Target, the UPF0173 metal-dependent hydrolase Caur_2542 of Chloroflexus aurantiacus: MATLGRNVTITLIGHGTFHLTTPEGRNILIDAWVDGNPVCPEPWKARVRENLAAIFVTHGHFDHIADLVDLARETGATVVCQYDMVPYLEGEGIPAAQLVGFNKGGTVTVADVRATMTTAHHSSTIYENGQIINLGTAAGYVLRFSNGFTVYHTGDTCVTMDMQIIGELYRPDLVILPIGDHFTMDPRQAAYALKLIGAKYAIPEHYGTFPILTGTPEALIEHCREFGVTTEVIALKPGESVS

Starting antibody Fv, with heavy and light chains each numbered sequentially: VH: EVQLVQSGAEVKKPGESLRISCKGSGYSFTSYYMHWVRQAPGQGLEWMGGINPSGGSTGYNQKFQGRVTISADKSISTAYLQWSSLKASDTAMYYCARLGYDFRGVFYFDYWGQGTLVTVSS VL: AIQLTQSPSSLSASVGDRVTITCSATQSVKWMHWYLQKPGQSPQLLIYLGSNRASGVPDRFSGSGSGTDFTLKISRVEAEDVGVYYCMQAWRYPYTFGQGTKVEIK

Structure prediction before any mutation:
């Protein structure tokens, strides 16, 4: 449907996991729920592993990291995450040499991607052996590719005024944001987030995977109309790409 | 109170079609996946597949892919398991089970139907 | 697929005995669930997420373990505990059950 025309290919793997091919042909993943993801198409389970350079992690909930350790060990990909996740992931068996930890407001370069970590308002914990393990705070990412194309992945979050600041400083071309309600923004909140950010394109995520996540792209589009938001909504199905 | 009520026992011949049902009540039907589990006579439990009744998407155990169709009618809170052509090896007890989940992020079957015995013999 | 193997396959216990059932997985799983199928009944959830008792399940039932090895224990068996116990994983597709452990109460 839409064409980005910027030598970046963005594929929804399922739920909140995205595969991107950069302008220089490098493959990256945002989050890592693949093998057990009920909506991940079977061919993509193998394809996410092919020549994977990096995995960017938004937070530690199971629906974002369930396959992280396996994927990192199998592929050798660099794992980019909030600093306080590093000791946990190393203890789970990811080699220290593969881990790049940093924090909100910092910028690192991995593959041909400059990644700035942003705020996100969400919990980041796992349950293991009867204990709650705190993995720091949830995060988003502004990804700047070598040709200047800029993607803002909000992570799991409510709508927040920080999004206006992020929009002004980084002027993202495309935003990836949740619309599912219950654990994240609903479609109306997400439409307001798009108003604050001001990007040309938006890809909704984190909806429909669990039945309780009732938000829809159609509702998002309707509320964009309500707020006078001209951002073009690109609703990808699992396995579907835009480039 | 959550209840899953299944259709009654069936006696069929090889090659016949069959659709069995599972009606959910006491909860929002579209808020949970519905799954099917089979138990051959004297044997253990085997997962067949499930459906998200909100959008109708399905997932199957590869063993049963192409052998059965799982569907739902959310207007009457009912899920279905259907064969286009039964085999004698399809003789089993079939359970529907609601897929529960919690904030720790894993799935488990929290409520089960009473079972539907399907007998396929010539 | 992740294969689950339970031990023992059957046992006979007296009221008040301690019963231990193990479940071994061919690959690591994060969470194990346990079900009880009483004679003539459908399965019912007993333990979920490794160690959490389902609603109405007495505290004599406990689950433990991690990785590939998991255990269900009944600290003081009662006559009503007769049936077949199954471990189950839903960490990876396809979802799989153990072969079952038949518990008889004498």
């Amino acid at each position: 449907m839409a064409t980005l025309g910027r030598n970046v290919t963005i594929t929804l793997i399922g739920h909140g996991t995205f595969h991107l091919t950069t302008p220089e042909g490098r493959n990256i993943l945002i989050d890592a729920w693949v093998d057990g993801n009920p909506v991940c198409p079977e061919p993509w389970k193998a394809r996410v592993r092919e020549n994977l350079a990096a995995i960017f992690v938004t937070h530690g909930h199971f629906d974002h990291i369930a396959d992280l350790v396996d994927l990192a060990r199998e592929t050798g990909a660099t794992v980019v995450c909030q600093y306080d996740m590093v000791p946990y992931l190393e203890g789970e068996g990811i080699p220290a040499a593969q881990l790049v930890g940093f924090n909100k407001g910092g910028t690192v370069t991995v593959a041909d991607v400059r990644a700035t970590m942003t705020t996100a308002h969400h919990s980041s914990t796992i349950y293991e052996n009867g204990q709650i393990i705190n993995l720091g705070t949830a995060a988003g990412y502004v990804l700047r590719f070598s040709n200047g194309f800029t993607v803002y992945h909000t992570g799991d979050t409510c709508v927040t005024m920080d999004m206006q600041i992020i929009g002004e400083l980084y002027r993202p071309d495309l935003v990836i944001l949740p619309i599912g309600d219950h654990f994240t923004m609903d479609p109306r909140q997400a439409a307001y987030a798009l108003k604050l950010i001001g990007a040309k394109y938006a890809i909704p995520e984190h909806y429909g995977t669990f039945p309780i996540l009732t938000g829809t792209p159609e509702a998002l589009i309707e509320h964009c109309r309500e707020f006078g938001v001209t951002t073009e909504v690109i609703a990808l199905k699992p396995g579907e790409s835009v480039s | 109170e959550v209840q899953l009520v299944q259709s009654g026992a069936e006696v069929k011949k090889p090659g016949e079609s069959l659709r069995i049902s599972c009606k959910g009540s006491g909860y929002s039907f579209t808020s949970y996946y519905m799954h099917w589990v089979r138990q051959a006579p004297g044997q253990g439990l085997e997962w067949m597949g499930g459906i998200n009744p909100s959008g109708g998407s399905t997932g199957y155990n590869q063993k049963f892919q192409g052998r059965v169709t799982i569907s739902a009618d959310k207007s009457i809170s009912t899920a279905y398991l259907q064969w286009s052509s039964l085999k004698a090896s399809d003789t089993a007890m079939y359970y529907c089970a609601r897929l529960g989940y919690d904030f720790r992020g894993v799935f488990y079957f929290d409520y089960w139907g009473q079972g539907t015995l399907v007998t396929v013999s010539s | 697929a992740i294969q689950l193997t339970q031990s023992p396959s059957s046992l006979s216990a007296s009221v008040g005995d301690r019963v231990t059932i193990t479940c071994s997985a061919t690959q690591s799983v994060k969470w194990m669930h346990w079900y009880l199928q009483k004679p003539g009944q459908s399965p019912q959830l007993l333990i979920y997420l490794g160690s959490n008792r389902a609603s109405g399940v007495p505290d004599r039932f406990s689950g433990s373990g991690s990785g590939t090895d998991f255990t269900l224990k009944i600290s003081r068996v009662e006559a009503e505990d007769v049936g077949v116990y199954y471990c189950m994983q839903a960490w990876r597709y396809p979802y799989t059950f153990g072969q079952g452990t038949k518990v008889e109460i004498k």

All structures and effects on binding here are computed, not measured, and reflect how a predictive model judges the interface.

## Trial 1

Problem: Is the heavy Val106Ala variant predicted to be a stronger binder than the starting design?

Solution: Yes, stronger, and it becomes the baseline. The starting design cannot be placed reliably on the target, and the smaller Ala106, in CDR-H3, makes no consistent contact, so the contacts do not explain the gain.

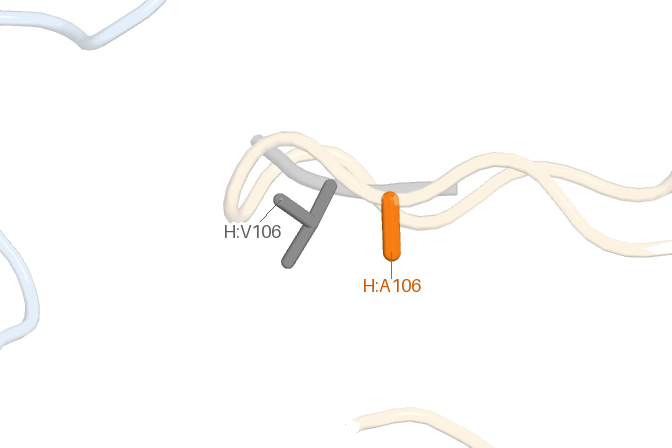
Heavy Val106Ala, with the old side chain gray and the new one orange; target residues, elsewhere blue, are too distant to appear. These views use one predicted model apiece and draw its polar contacts as dashes; the text counts only contacts that most of the models share.

## Trial 2

Problem: Are heavy Tyr32Phe, Tyr101Trp and Phe107Val expected to make the binder stick better?

Solution: No, predicted binding is worse. In the baseline, heavy Tyr32 grazes target Pro211, heavy Tyr101 grazes target Pro211 and Ile212, and heavy Phe107 rests against target Trp33 and Phe210. The variant has no reliable placement. Valine may be too small to replace that aromatic packing, but its effect is not isolated.

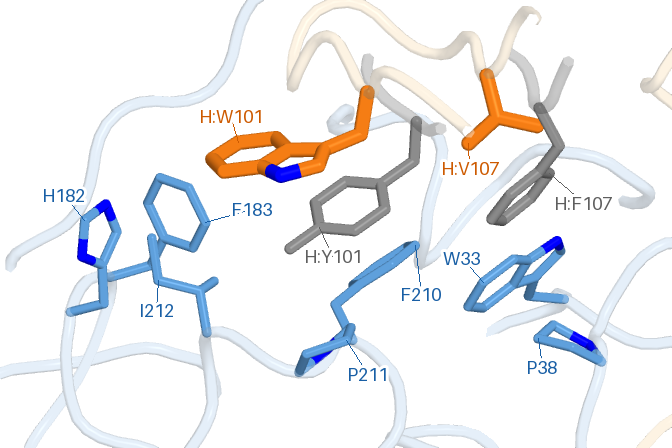
Heavy Tyr101Trp and Phe107Val, with target residues including Trp33, Phe210, Pro211 and Ile212.

## Trial 3

Problem: With heavy Thr30Met, Tyr101Met and Phe103Tyr, is predicted binding better than the baseline's, worse or the same?

Solution: Worse. Heavy Thr30 and Tyr101 only brush the target around Pro211, while heavy Phe103 lies against target Phe183 and Phe210. After mutation, no dependable pose emerges. A hydroxyl may suit that nonpolar patch poorly, though either methionine could also be responsible.

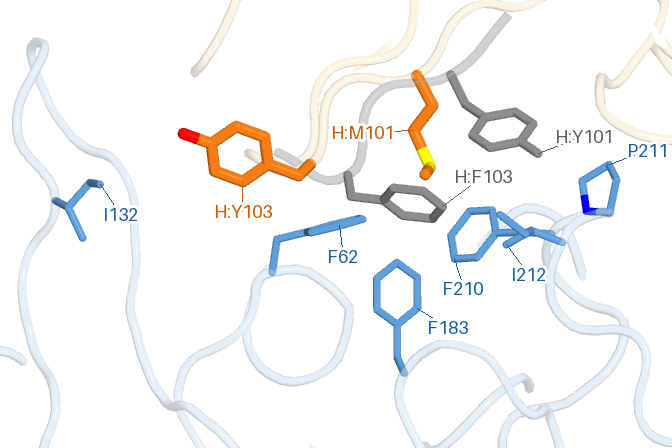
Heavy Phe103Tyr and Tyr101Met, with target residues including Phe183, Phe210 and Pro211.

## Trial 4

Problem: Do heavy Ser31Asp and Ala106Pro with light Ser28Lys give a stronger predicted binder?

Solution: Yes, far stronger, and all three join the baseline. Heavy position 31 trades a faint touch on target Pro211 for packing against target Ile212. At two previously unengaged positions, heavy Pro106 meets target Phe62 and light Lys28 forms a salt bridge with target Asp70.

The binder also shifts. Heavy Phe103 leaves target Phe183 and Phe210 for Tyr127, heavy Asn52 reaches target Pro211, and light Lys30 reaches target Ala66. Charge pairing and a rigid proline against an aromatic ring plausibly help, but no single mutation can take the credit.

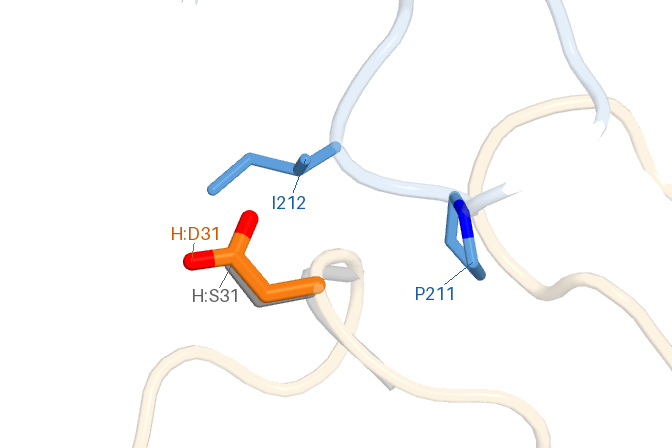
Heavy Ser31Asp near target Pro211 and Ile212, with the old binder overlaid on the new pose.

## Trial 5

Problem: Should heavy Gly50Tyr and light Ser55Thr make the binder hold the target more tightly?

Solution: No, modelled binding is far worse. Neither original residue engages the target, nor does light Thr55. Heavy Tyr50 packs against target Pro38 and hydrogen-bonds to its backbone, but the pose moves. Heavy Asp31 loses target Ile212, and heavy Tyr33 loses target Pro211 and its hydrogen bond to the target Thr209 backbone. The bulky ring may make its contacts at the expense of better ones.

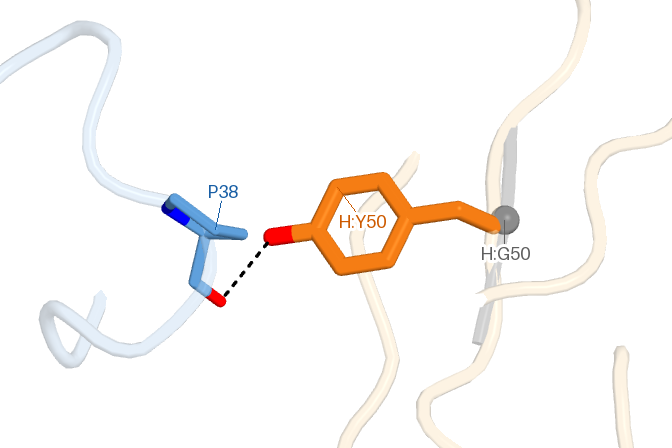
Heavy Gly50Tyr near target Pro38, with the old binder overlaid on the new pose.

## Trial 6

Problem: Is light Lys30Ser better, worse or the same for predicted binding?

Solution: Far worse. Light Lys30, in CDR-L1, lies against target Ala66, which the short serine fails to engage. Light Trp91 also loses target Asp35 and Gly36, and light Arg92 loses its salt bridge to target Glu42. The long lysine seems to help seat neighbouring CDR-L3.

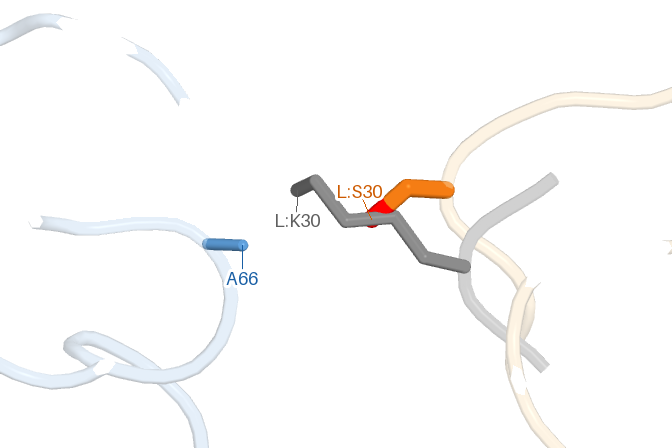
Light Lys30Ser beside target Ala66.

## Trial 7

Problem: Is the light Trp31Tyr variant predicted to bind more strongly?

Solution: No, it is probably weaker. The tryptophan skims target Phe62, whereas the smaller tyrosine has no lasting contact. Despite some new contacts elsewhere, light Lys30 loses target Ala66, light Trp91 loses target Asp35, and light Arg92 switches from target Glu42 to Asp35. The larger ring may help position its neighbours.

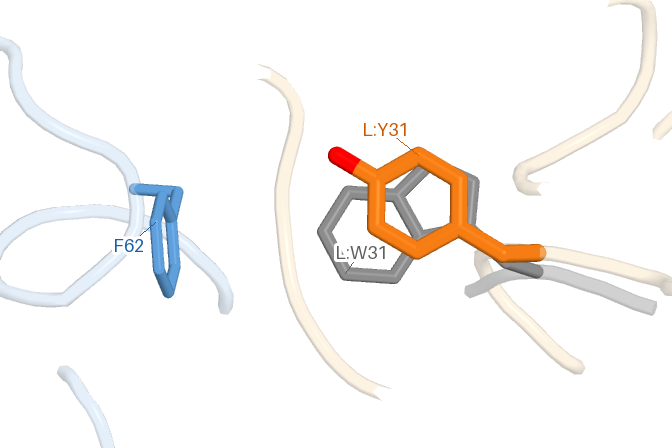
Light Trp31Tyr beside target Phe62.

## Trial 8

Problem: Do heavy Leu99Phe and light Ser55Thr improve the modelled grip on the target?

Solution: No, predicted binding stays roughly where it is, and the baseline stands. Neither position holds a target contact before or after, which fits a neutral result. Light Trp31 settles against target Phe62 without evident benefit.

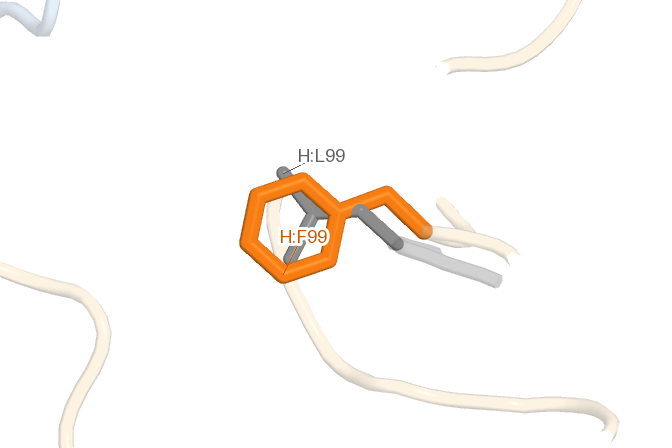
Heavy Leu99Phe, with no target residue near enough to draw.

## Trial 9

Problem: Does heavy Arg98Lys with light Lys30Arg and Ser55Thr leave computed binding better, worse or the same?

Solution: Worse. Heavy position 98 and light position 55 remain unengaged. Light position 30 exchanges packing on target Ala66 for a salt bridge with target Glu128. Heavy Phe103 loses target Tyr127, light Trp91 loses target Asp35, and light Arg92 again swaps target Glu42 for Asp35. Positive charge alone may not replace light Lys30, although the other mutations cloud that inference.

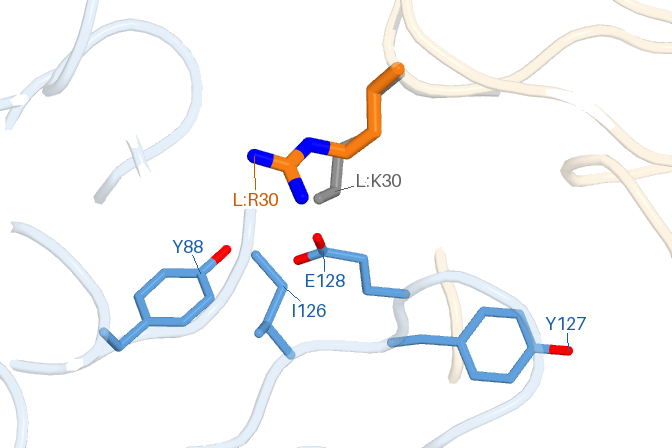
Light Lys30Arg near target Tyr88, Ile126, Tyr127 and Glu128, with the old binder overlaid on the new pose.

## Trial 10

Problem: Is the variant with heavy Ser54Tyr, Ser57Glu and Gly59Lys expected to be a stronger binder?

Solution: Yes, it is predicted to be stronger, and these CDR-H2 mutations all enter the baseline. Heavy Ser54 only grazes target Pro211 and Thr214, while tyrosine packs against that threonine. Heavy positions 57 and 59 have no persistent contact before or after. The ring's broader surface is a plausible cause, but the new charges could contribute indirectly.

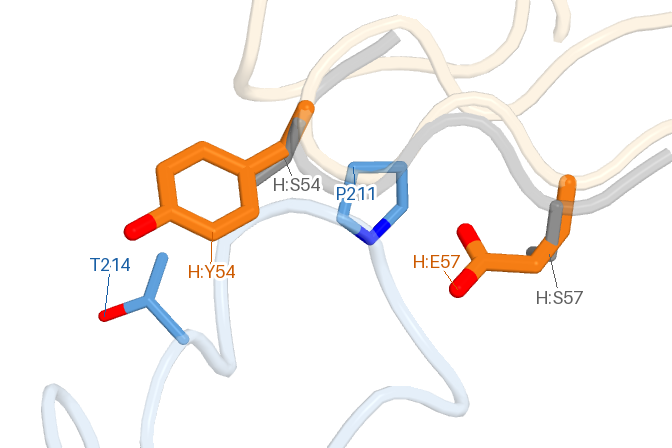
Heavy Ser54Tyr and Ser57Glu with target Pro211 and Thr214.

## Trial 11

Problem: Would heavy Tyr54Ser with light Leu49Tyr and Ser55Thr make the binder stick better?

Solution: No, predicted binding is far worse. Heavy position 54 lets go of target Thr214, light position 49 gains a contact with target Tyr127, and light position 55 stays unengaged. The pose shifts, separating heavy Asp31, Phe103 and Pro106 from target Ile212, Tyr127 and Phe62, respectively. Heavy Lys59 also approaches target Lys45, a like charge. Lost packing and repulsion may outweigh the new contacts.

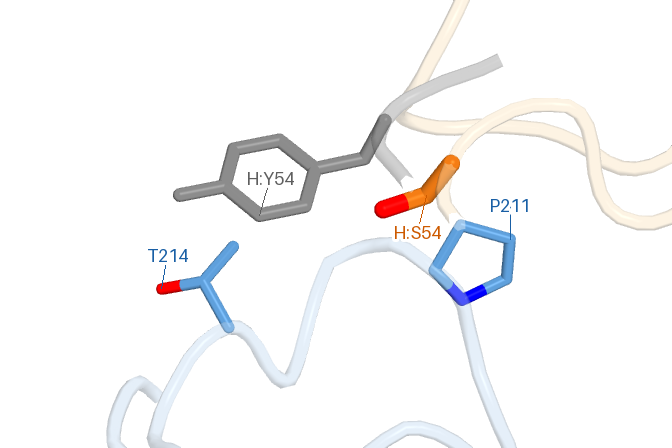
Heavy Tyr54Ser with target Pro211 and Thr214.

## Trial 12

Problem: Is heavy Tyr33Leu predicted to bind better than the baseline, worse or the same?

Solution: Far worse. Leucine keeps this CDR-H1 position against target Pro211 but has no hydroxyl to bond with the target Thr209 backbone. Heavy Phe103 and Phe107 lose target Tyr127 and Pro38, respectively, and light Lys28 loses target Asp70. Nonpolar packing alone appears insufficient here, and the hydrogen bond may orient the wider interface.

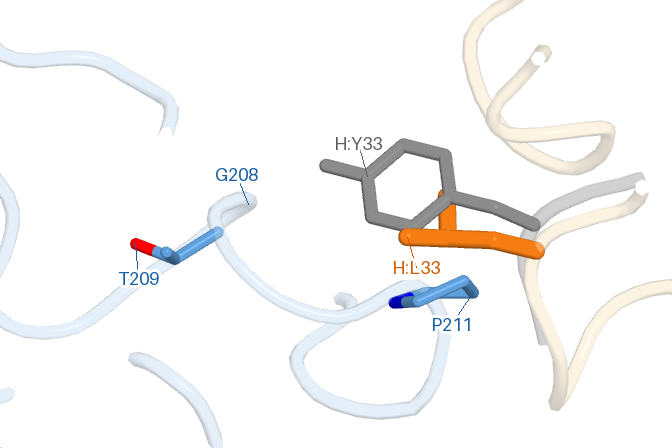
Heavy Tyr33Leu with target Gly208, Thr209 and Pro211.

## Trial 13

Problem: Do heavy Tyr54Phe and Pro106Leu yield a stronger predicted binder?

Solution: No, a far weaker one. Heavy Phe54 keeps target Thr214 and adds Thr216, while heavy position 106 leaves target Phe62 for Trp33 and Phe210. As the binder moves, heavy Asn52 loses target Pro211, heavy Phe103 loses target Tyr127, and light Lys28 loses its salt bridge. Removing proline may relax a useful loop shape, though the missing tyrosine hydroxyl could matter too.

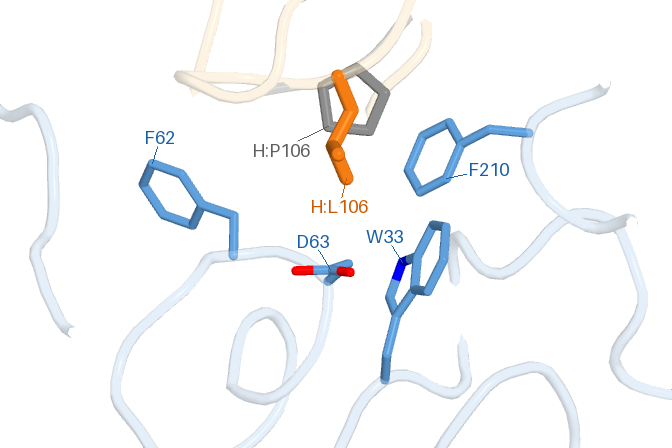
Heavy Pro106Leu among target Trp33, Phe62, Asp63 and Phe210.

## Trial 14

Problem: Are heavy Tyr54Ser and Lys59Asn with light Ser55Thr expected to tighten binding?

Solution: No, modelled binding is worse. Heavy position 54 goes from packing against target Thr214 to merely brushing it and Pro211. Heavy Asn59 gains a faint touch on target Pro38, light Thr55 remains unengaged, and light Lys30 loses a hydrogen bond to the target Ala66 backbone. This fits a useful role for heavy Tyr54 without isolating it.

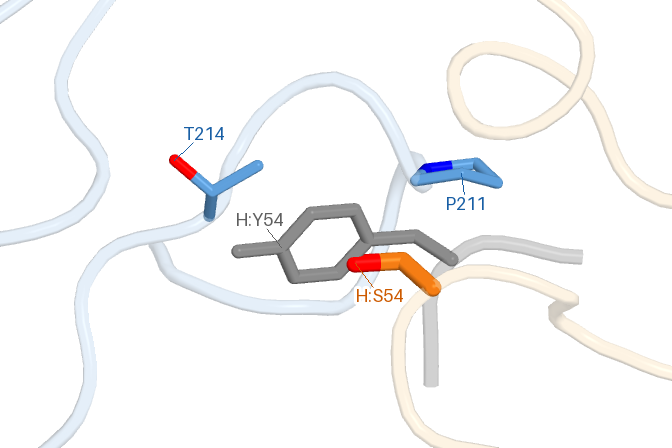
Heavy Tyr54Ser beside target Pro211 and Thr214.

## What the target asks of a binder

The best design comes from trial 10 and is predicted to bind far better than the start, with a confidently modelled interface. It carries heavy Ser31Asp, Ser54Tyr, Ser57Glu, Gly59Lys and Val106Pro, plus light Ser28Lys.

Final design: VH: EVQLVQSGAEVKKPGESLRISCKGSGYSFTDYYMHWVRQAPGQGLEWMGGINPYGGETKYNQKFQGRVTISADKSISTAYLQWSSLKASDTAMYYCARLGYDFRGPFYFDYWGQGTLVTVSS VL: AIQLTQSPSSLSASVGDRVTITCSATQKVKWMHWYLQKPGQSPQLLIYLGSNRASGVPDRFSGSGSGTDFTLKISRVEAEDVGVYYCMQAWRYPYTFGQGTKVEIK

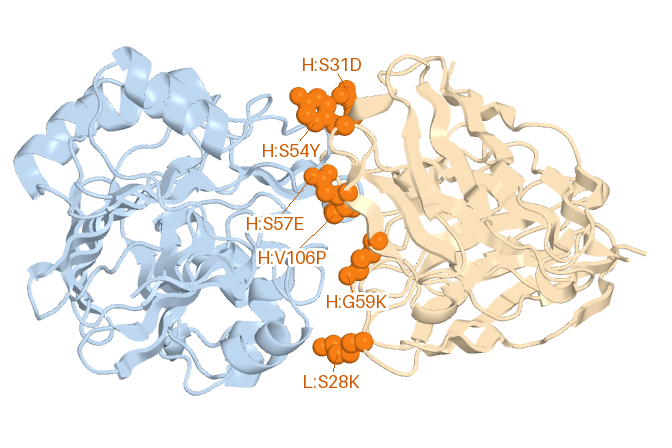
The final complex, with the target pale blue, the binder pale orange and side chains that differ from the start as orange spheres.

The predictions favor a heavy chain that covers the target loop from Thr209 to Thr214. Heavy Tyr33 supplies both a ring and a hydrogen bond to the backbone, while heavy Asp31, Asn52 and Tyr54 add packing. In CDR-H3, they favor aromatic Tyr101 and Phe107 against target Phe210, heavy Phe103 and Arg104 against target Tyr127, and a compact, rigid heavy Pro106 against target Phe62.

On the light chain, they favor lysine at 28 to pair with target Asp70, lysine at 30 to reach target Ala66, and probably tryptophan at 31. Light Trp91 spreads over target Asp35, Gly36, Ala66 and Asp67, light Arg92 pairs with target Glu42, and light Tyr93 meets target Pro38.

Single mutations argue most clearly against replacing heavy Tyr33 with leucine or light Lys30 with serine. Combined mutations also suggest avoiding bulky rings at heavy 50 and light 49, serine at heavy 54, and leucine at heavy 106. A new contact tends not to help predicted binding when it displaces this network.